# Substitutions in a minibinder against a Mucilaginibacter DUF551 protein

The target, a DUF551 domain-containing protein from an unclassified Mucilaginibacter: MTWISIKEKLPAENQPVLLYNINSDPDTVYGLLDNYLVSALTTKNGQPEWEDHLAAPQSLTNYTHWMPLPEPPRSEDEHARAIQMVADSIVSHHIPNDSRLNEFSFRIIVEGQAYEVSYKKDADGYWAFTRYK

The starting 79-residue minibinder: SLSSFSIEDIADALRRFTSDERDDAVDVEASLDIVSRPDGSETLYILRYLFRYADGSSTEIYIVIDSNGDARVYKVRNQ

Structure prediction before any mutation:
Amino acid sequence: MTWISIKEKLPAENQPVLLYNINSDPDTVYGLLDNYLVSALTTKNGQPEWEDHLAAPQSLTNYTHWMPLPEPPRSEDEHARAIQMVADSIVSHHIPNDSRLNEFSFRIIVEGQAYEVSYKKDADGYWAFTRYK
Amino acid sequence: SLSSFSIEDIADALRRFTSDERDDAVDVEASLDIVSRPDGSETLYILRYLFRYADGSSTEIYIVIDSNGDARVYKVRNQ
């Protein structure tokens, strides 16, 4: 990701972006934080401005650069569901032929990381996902 | 984030693939990559499967699922 000058290109209207003002040189941490704003470009009475849902809209030139917001982090519950979903999709190829075995494991790759997934027979004799590591 | 719709579409695509592919693989590898646009406007789920068979041949399958839940399957047979 890189900063884009408002002089070169404006974001689409109503696109959430991170703004920065390169011309501000505040003498406090709170002043430095005010160099940033999460906002969107809107037009009001023919005038483009930066929306601030907690405060009054700001002049277009109060900020000099923008960039798209990064993708939000994934929750651990979503990550675990993805791991189990991938494992379930190929589990039938890993079920052992030896009926005496009550558990087995195999590897999958999710987001470039290897996971060892484990299955055990439940009380009804069906194979169930138990964990990953 | 993963939506319940996206997960169901992956499961549906895999069920369709399983019904159409050889079931005699001796090994299978699976991976998932999640790719998002920098602005968060679109997320792709890229599944890669490598099936290996007893005769030494292999099949590589990619399933690409977009943010609308539409799945496309790409198949590459290897020696």

The site had two parts. The binder's N-terminus and first helix lay along a target helix, from Glu78 past Met85 to His93. Its first strand made backbone hydrogen bonds to target Ile109 and Glu111 and continued toward Arg74 and Glu71.

All structures and binding changes here were computed, and none was measured in the lab. Each step applied substitutions to the template, the best design up to that point.

## Step 1: R22L/I34V

Binder Arg22 had no steady contact, while Ile34 rested against target Arg74 and Glu111. With R22L/I34V, the prediction was that the binder might well bind less avidly. No reliable pose emerged, so contacts could not explain the decline.

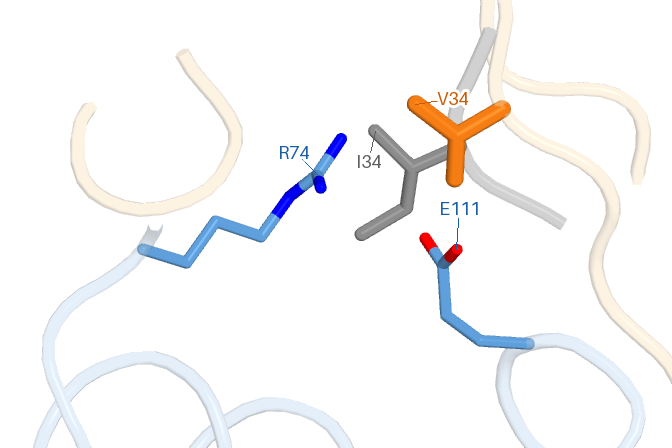
I34V overlaid on the template's pose near target Arg74 and Glu111, with the old side chain gray, the new one orange and target residues blue. Only one of the repeated predictions is pictured each time, with dashes for its possible hydrogen bonds; the text follows the consensus of the predictions, so the two can differ.

## Step 2: A11L/T18I/R22L

Ala11, Thr18 and Arg22, all in the binder's first helix, lacked steady target contacts. The binder bearing A11L/T18I/R22L was predicted to engage the target far more tightly, and it became the template.

Leu11 reached target Met85, Asp88 and Ser89, Leu22 covered Ile90 and His93, and Ile18 grazed Ser89 and Ile90. These nonpolar side chains probably buried more of the target helix, though their individual shares could not be separated.

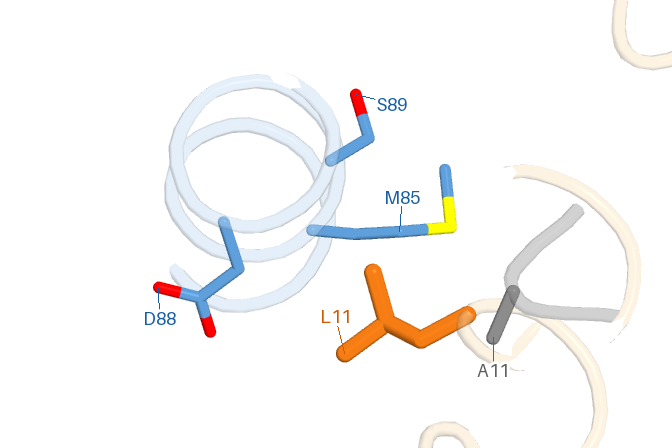
A11L beside target Met85, Asp88 and Ser89.

## Step 3: L11F/S31V/Y45N

Binder Leu11 lay against target Met85, Asp88 and Ser89, Ser31 met Ile109, and Tyr45 brushed Glu78. Of template and variant, the better predicted binder was the template, by a wide margin.

Phe11 kept only Met85, Val31 stayed on Ile109, and Asn45 had no steady partner. Binder Leu22 also lost target His93. The rigid ring may have fitted the helix poorly, but the other substitutions could have contributed.

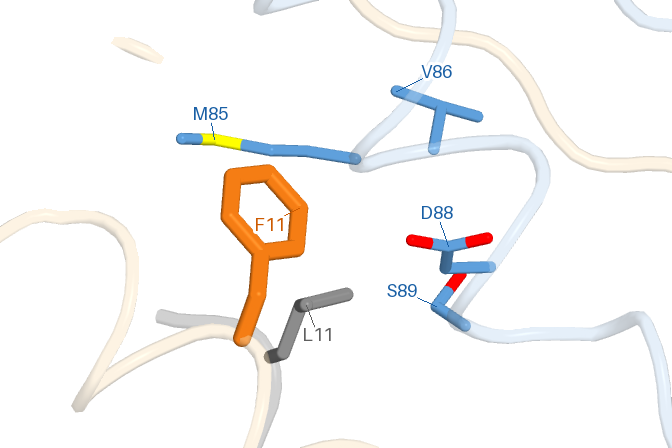
L11F beside target Met85, Val86, Asp88 and Ser89.

## Step 4: L32Y/I34D/S36K

On the binder's first strand, Leu32 contacted target Val86 and Val110, Ile34 met Arg74 and Glu111, and Ser36 hydrogen-bonded to Glu71. What L32Y/I34D/S36K did to predicted binding was weaken it greatly.

The complex could not be placed with confidence. Plausibly tyrosine crowded the two valines, or aspartate, a poor strand former, was repelled by Glu111.

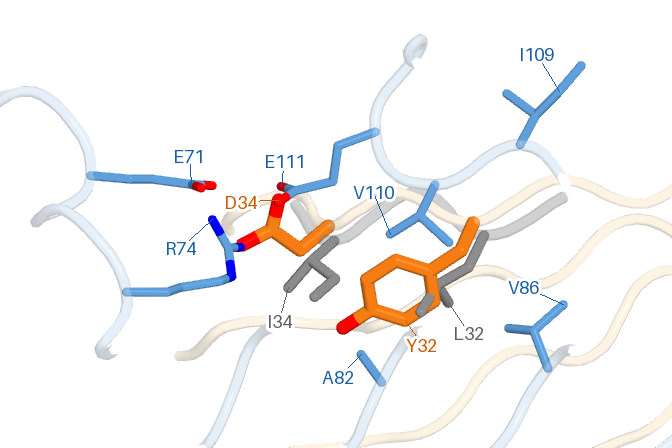
L32Y and I34D overlaid on the template's pose near target Arg74, Val86, Val110 and Glu111.

## Step 5: I10V/Y45L

Binder Ile10 sat on target Met85, and Tyr45 just reached Glu78. Introducing I10V/Y45L brought an improvement in predicted binding, and this variant became the template.

Val10 retained Met85, which Leu45 now grazed. Binder Leu2 gained target Glu78, but Leu2 and Leu11 lost Met85, and Leu32 lost Val110. Smaller side chains may have let the surfaces settle differently, although the contacts offered no clear explanation.

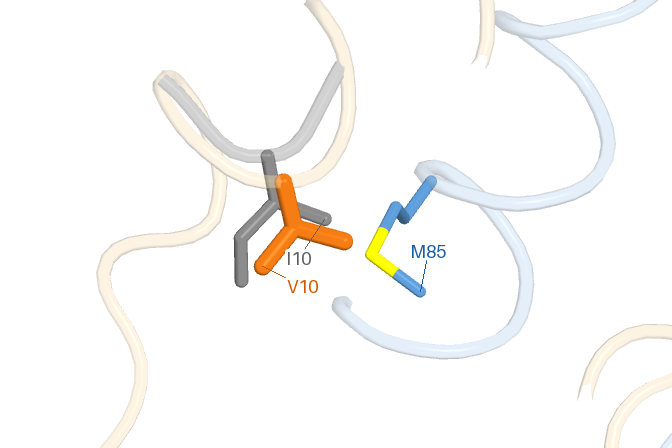
I10V beside target Met85, with the old binder overlaid on the new pose.

## Step 6: L14N/D70N

Binder Leu14 packed against target Ser89, whereas Asp70 had no steady contact. With L14N/D70N, the binder was expected to bind less avidly.

Asn14 hydrogen-bonded to the Ser89 backbone and Asn70 stayed unengaged. Binder Leu11 lost Ser89, and Ser1 lost its bond to target Glu78. The new hydrogen bond probably did not repay the cost of stripping water from an amide.

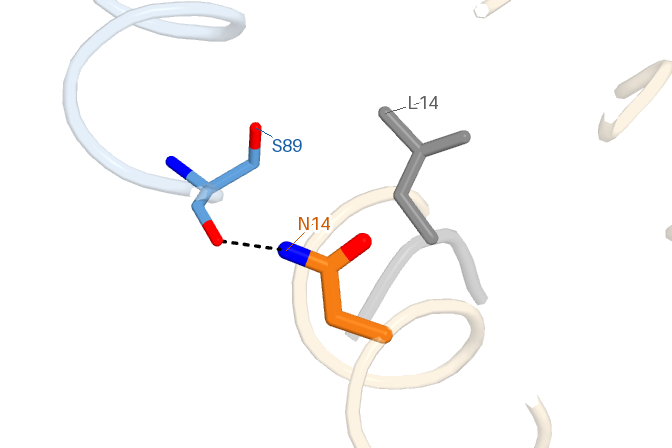
L14N beside target Ser89.

## Step 7: L14Y/A25T

Binder Leu14 covered target Ser89, and Ala25 lightly touched His93. The binder bearing L14Y/A25T engaged the target much less tightly than the template in the prediction.

Tyr14 reached Ser89 and Ile90 and hydrogen-bonded to His93, while Thr25 remained marginal. However, binder Ser1, Leu2 and Arg15 lost target Glu78, Ala82 and Asp88, respectively. The ring may have won local contacts by displacing the rest of the helix.

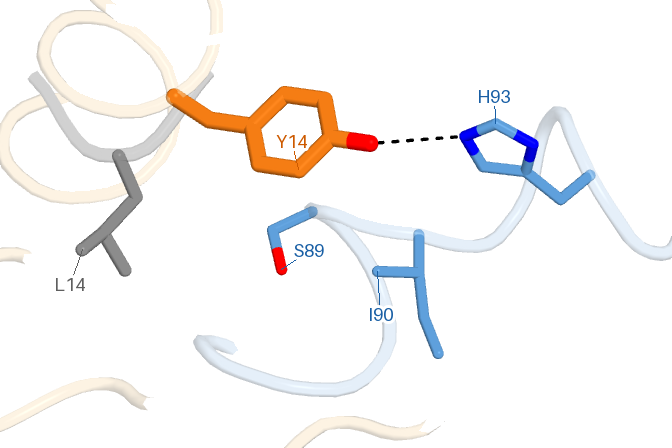
L14Y beside target Ser89, Ile90 and His93.

## Step 8: I34V/S36Q

Binder Ile34 lay on target Arg74 and Glu111, and Ser36 on Glu71. Between the two designs, the computed advantage went to the template.

Both new residues kept the same partners. I34V had now appeared in two weaker variants, perhaps because valine covered less of the arginine and glutamate carbon chains.

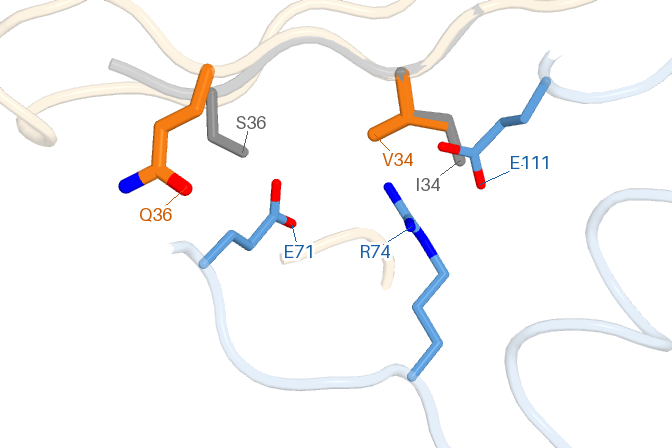
I34V and S36Q beside target Glu71, Arg74 and Glu111, with the old binder overlaid on the new pose.

## Step 9: D24A/S36Q/I65V

Of binder Asp24, Ser36 and Ile65, only Ser36 had a steady partner, target Glu71. D24A/S36Q/I65V left predicted binding about as it was, and the template was kept.

Gln36 still met Glu71, and the other two stayed unengaged. Binder Asp39 gained a salt bridge to target Lys9, without evident benefit. The apparent tolerance of glutamine pointed toward I34V as the liability in step 8.

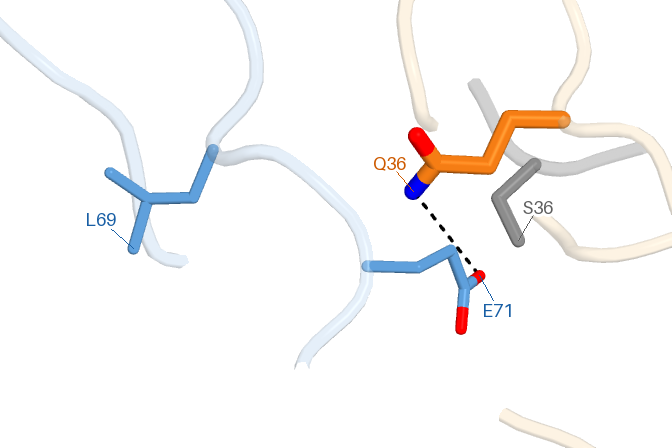
S36Q beside target Leu69 and Glu71, with the old binder overlaid on the new pose.

## Step 10: I7F/S36R

Binder Ile7 rested on target Met85, and Ser36 on Glu71. Introducing I7F/S36R produced no real shift in predicted binding, so the template stood.

Phe7 spread across target Arg81, Ala82 and Met85, but binder Ser1 and Leu2 lost Glu78 and Ala82. Arg36 formed a salt bridge with target Glu111 while approaching the like-charged Arg74. Gains and costs may have cancelled.

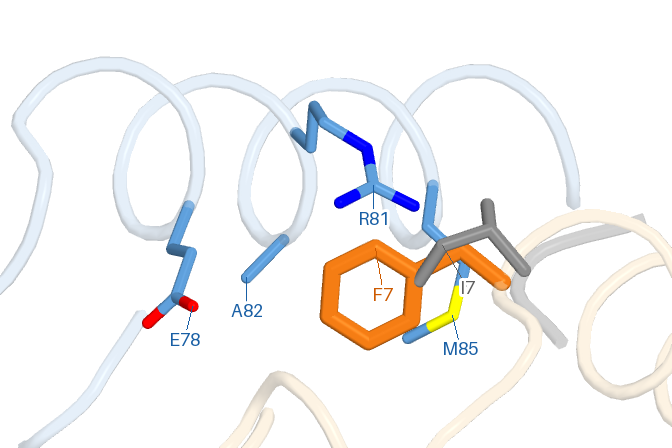
I7F beside target Glu78, Arg81, Ala82 and Met85.

## Step 11: L22F/D33H

Binder Leu22 covered target Ile90 and His93, and Asp33 skimmed Glu111 and Gly112. With L22F/D33H, the modelled binder bound far less avidly.

The pose shifted. Phe22 kept only a backbone hydrogen bond to His93, His33 leaned on Glu111, and the binder's N-terminus lost Glu78 and Ala82. Losing leucine's fit against Ile90 was a plausible cause, though D33H could not be excluded.

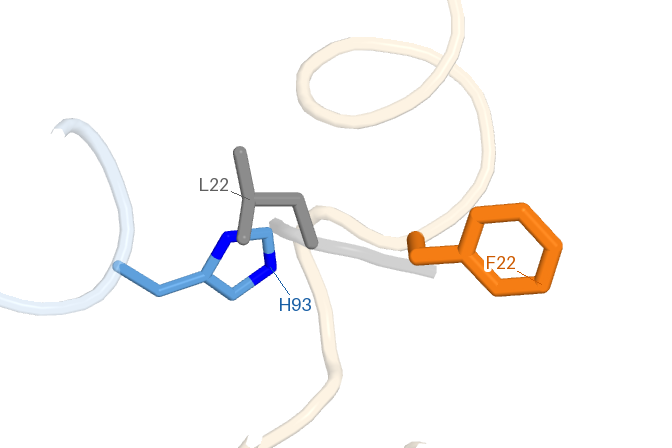
L22F beside target His93, with the old binder overlaid on the new pose.

## Step 12: S1T/L11I/A30G

Binder Ser1 hydrogen-bonded to target Glu78, Leu11 met Asp88 and Ser89, and Ala30 touched Ile90 while pairing with the Ile109 backbone. The binder bearing S1T/L11I/A30G was predicted to hold the target much less tightly.

Thr1 only grazed Glu78, Ile11 traded Ser89 for Met85, and Gly30 kept the pairing but lost Ile90. Each had surrendered a contact, so any could have mattered.

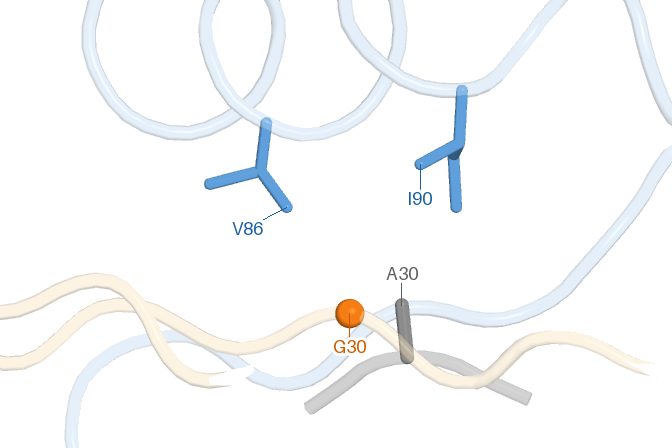
A30G beside target Val86 and Ile90.

## Step 13: L2A/L32H

Binder Leu2 lay on target Glu78 and Ala82, while Leu32 contacted Val86 and paired with the Ile109 and Glu111 backbones. Of the two designs, the template was by far the better predicted binder.

No dependable pose was found. Alanine would remove packing, and histidine would put a polar ring against Val86. As in step 4, replacing Leu32 accompanied loss of the pose.

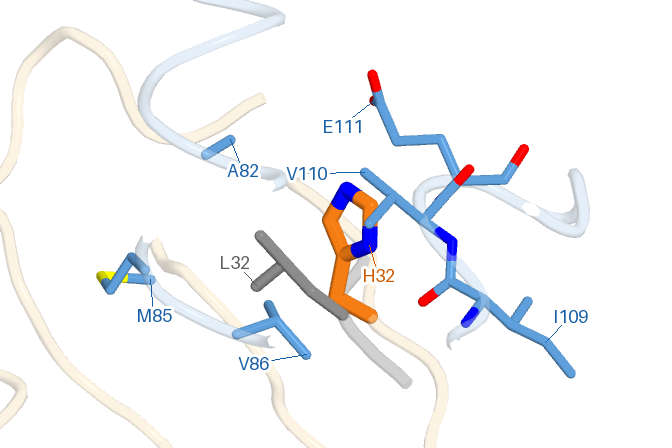
L32H overlaid on the template's pose near target Val86, Ile109, Val110 and Glu111.

## Step 14: L2V/A25L/L45V

Binder Leu2 contacted target Glu78 and Ala82, while Ala25 and Leu45 brushed His93 and Met85, respectively. The predicted effect of L2V/A25L/L45V was to weaken binding severely.

The pose was again uncertain, leaving the cause unresolved. Shortening Leu2 was a feature shared with step 13.

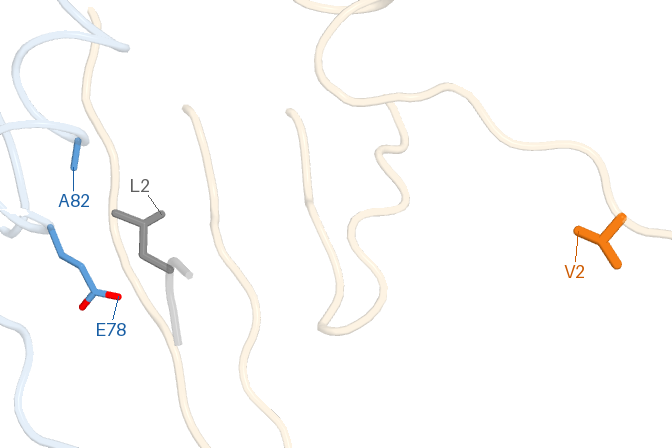
L2V overlaid on the template's pose near target Glu78 and Ala82.

## Step 15: L2I/A30G

Binder Leu2 met target Glu78 and Ala82, and the Ala30 methyl group met Ile90. Introducing L2I/A30G gave a steep decline in predicted binding.

Ile2 preserved both contacts, whereas Gly30 again lost Ile90. This made glycine the likelier cause, since it removes a packing group and loosens a strand, but A30G was never tested alone.

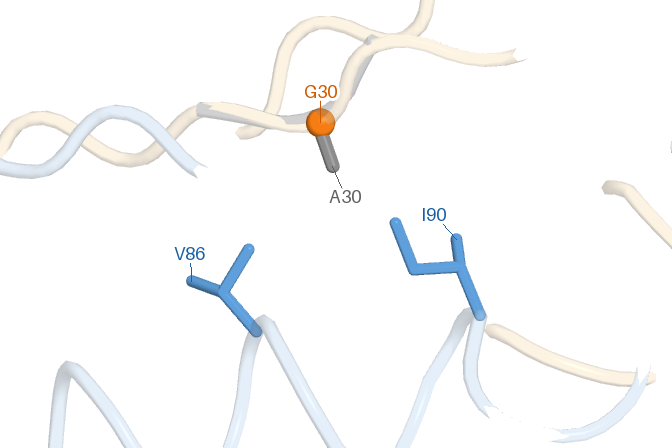
A30G beside target Val86 and Ile90, with the old binder overlaid on the new pose.

## Step 16: L14F/R15T

Binder Leu14 sat on target Ser89, and Arg15 hydrogen-bonded to the Asp88 backbone. With L14F/R15T, the binder was expected to bind much less avidly.

Phe14 stayed on Ser89, but Thr15 made no steady contact, and binder Leu11 lost both Asp88 and Ser89. As with tyrosine, a ring at position 14 may have disturbed the neighbouring packing, here compounded by the missing arginine bond.

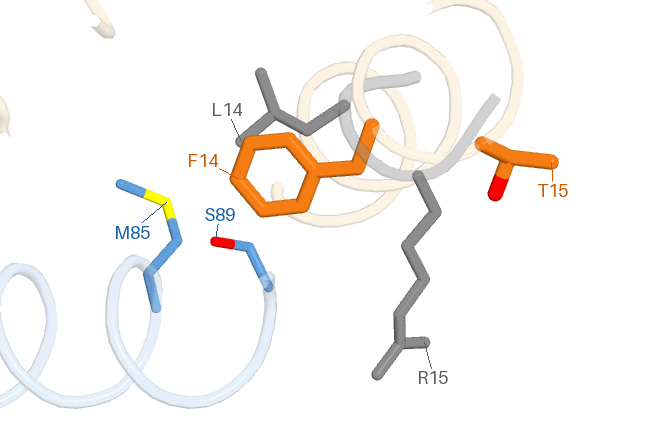
L14F and R15T beside target Met85 and Ser89, with the old binder overlaid on the new pose.

## Step 17: I7V/L11P

Binder Ile7 contacted target Met85, and Leu11 contacted Asp88 and Ser89. In the prediction, the binder bearing I7V/L11P engaged the target far less tightly than the template.

Val7 moved to target Arg81 and Gln84, and Pro11 met Met85 and Asp88 but not Ser89. Proline lacks the amide hydrogen a helix needs and probably distorted this one.

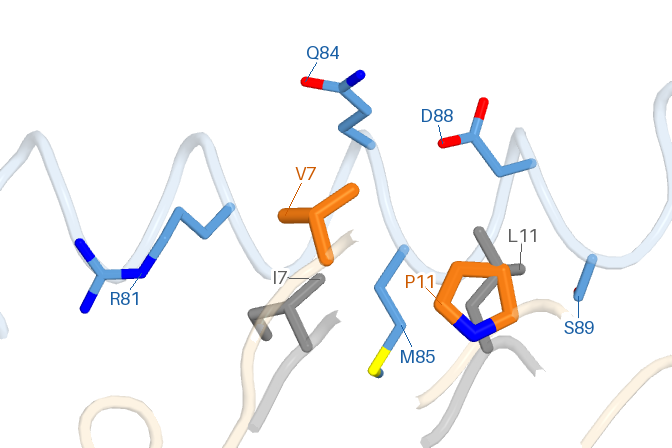
L11P and I7V beside target Arg81, Gln84, Met85, Asp88 and Ser89, with the old binder overlaid on the new pose.

## The final design

The best design came from step 5 and carried I10V/A11L/T18I/R22L/Y45L. It had a confidently modelled interface and was predicted to bind far better than the starting design.

Its sequence: SLSSFSIEDVLDALRRFISDELDDAVDVEASLDIVSRPDGSETLLILRYLFRYADGSSTEIYIVIDSNGDARVYKVRNQ

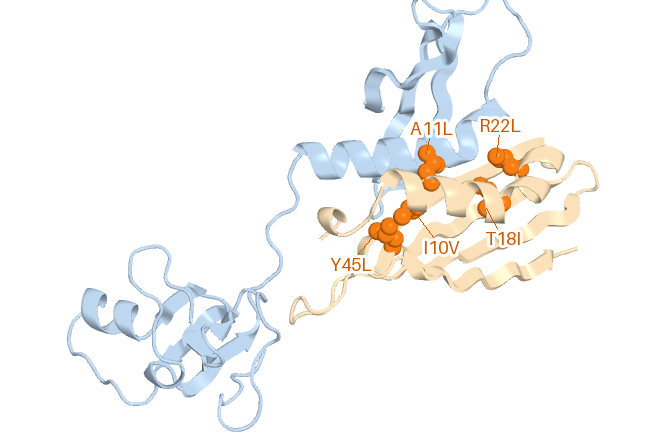
The final complex, with the target pale blue, the binder pale orange and side chains that differ from the start as orange spheres.

## What this target wants from a binder

The predictions favored aliphatic coverage of the target helix: binder Leu2 on Glu78 and Ala82, Ile7 and Val10 on Met85, Leu11 and Leu14 around Ser89, and Leu22 with Val28 on Ile90 and His93. Binder Ser1, Arg15 and Tyr49 added hydrogen bonds to target Glu78, Asp88 and Ser89, respectively.

They also favored an intact strand paired with target Ile109 and Glu111, with binder Ala30 against Ile90, Leu32 against Val86, and Ile34 across Arg74 and Glu111. Binder positions 7 and 36 appeared more forgiving.

Disfavored designs carried aromatic rings at binder positions 11, 14 or 22, proline or isoleucine at 11, asparagine at 14, glycine at 30, polar rings at 32, or shorter side chains at 2 or 34. Because substitutions always came in groups, these assignments remain inferences. Extra hydrogen bonds and salt bridges did not reliably improve predicted binding, and the largest gain came with added nonpolar packing along the helix.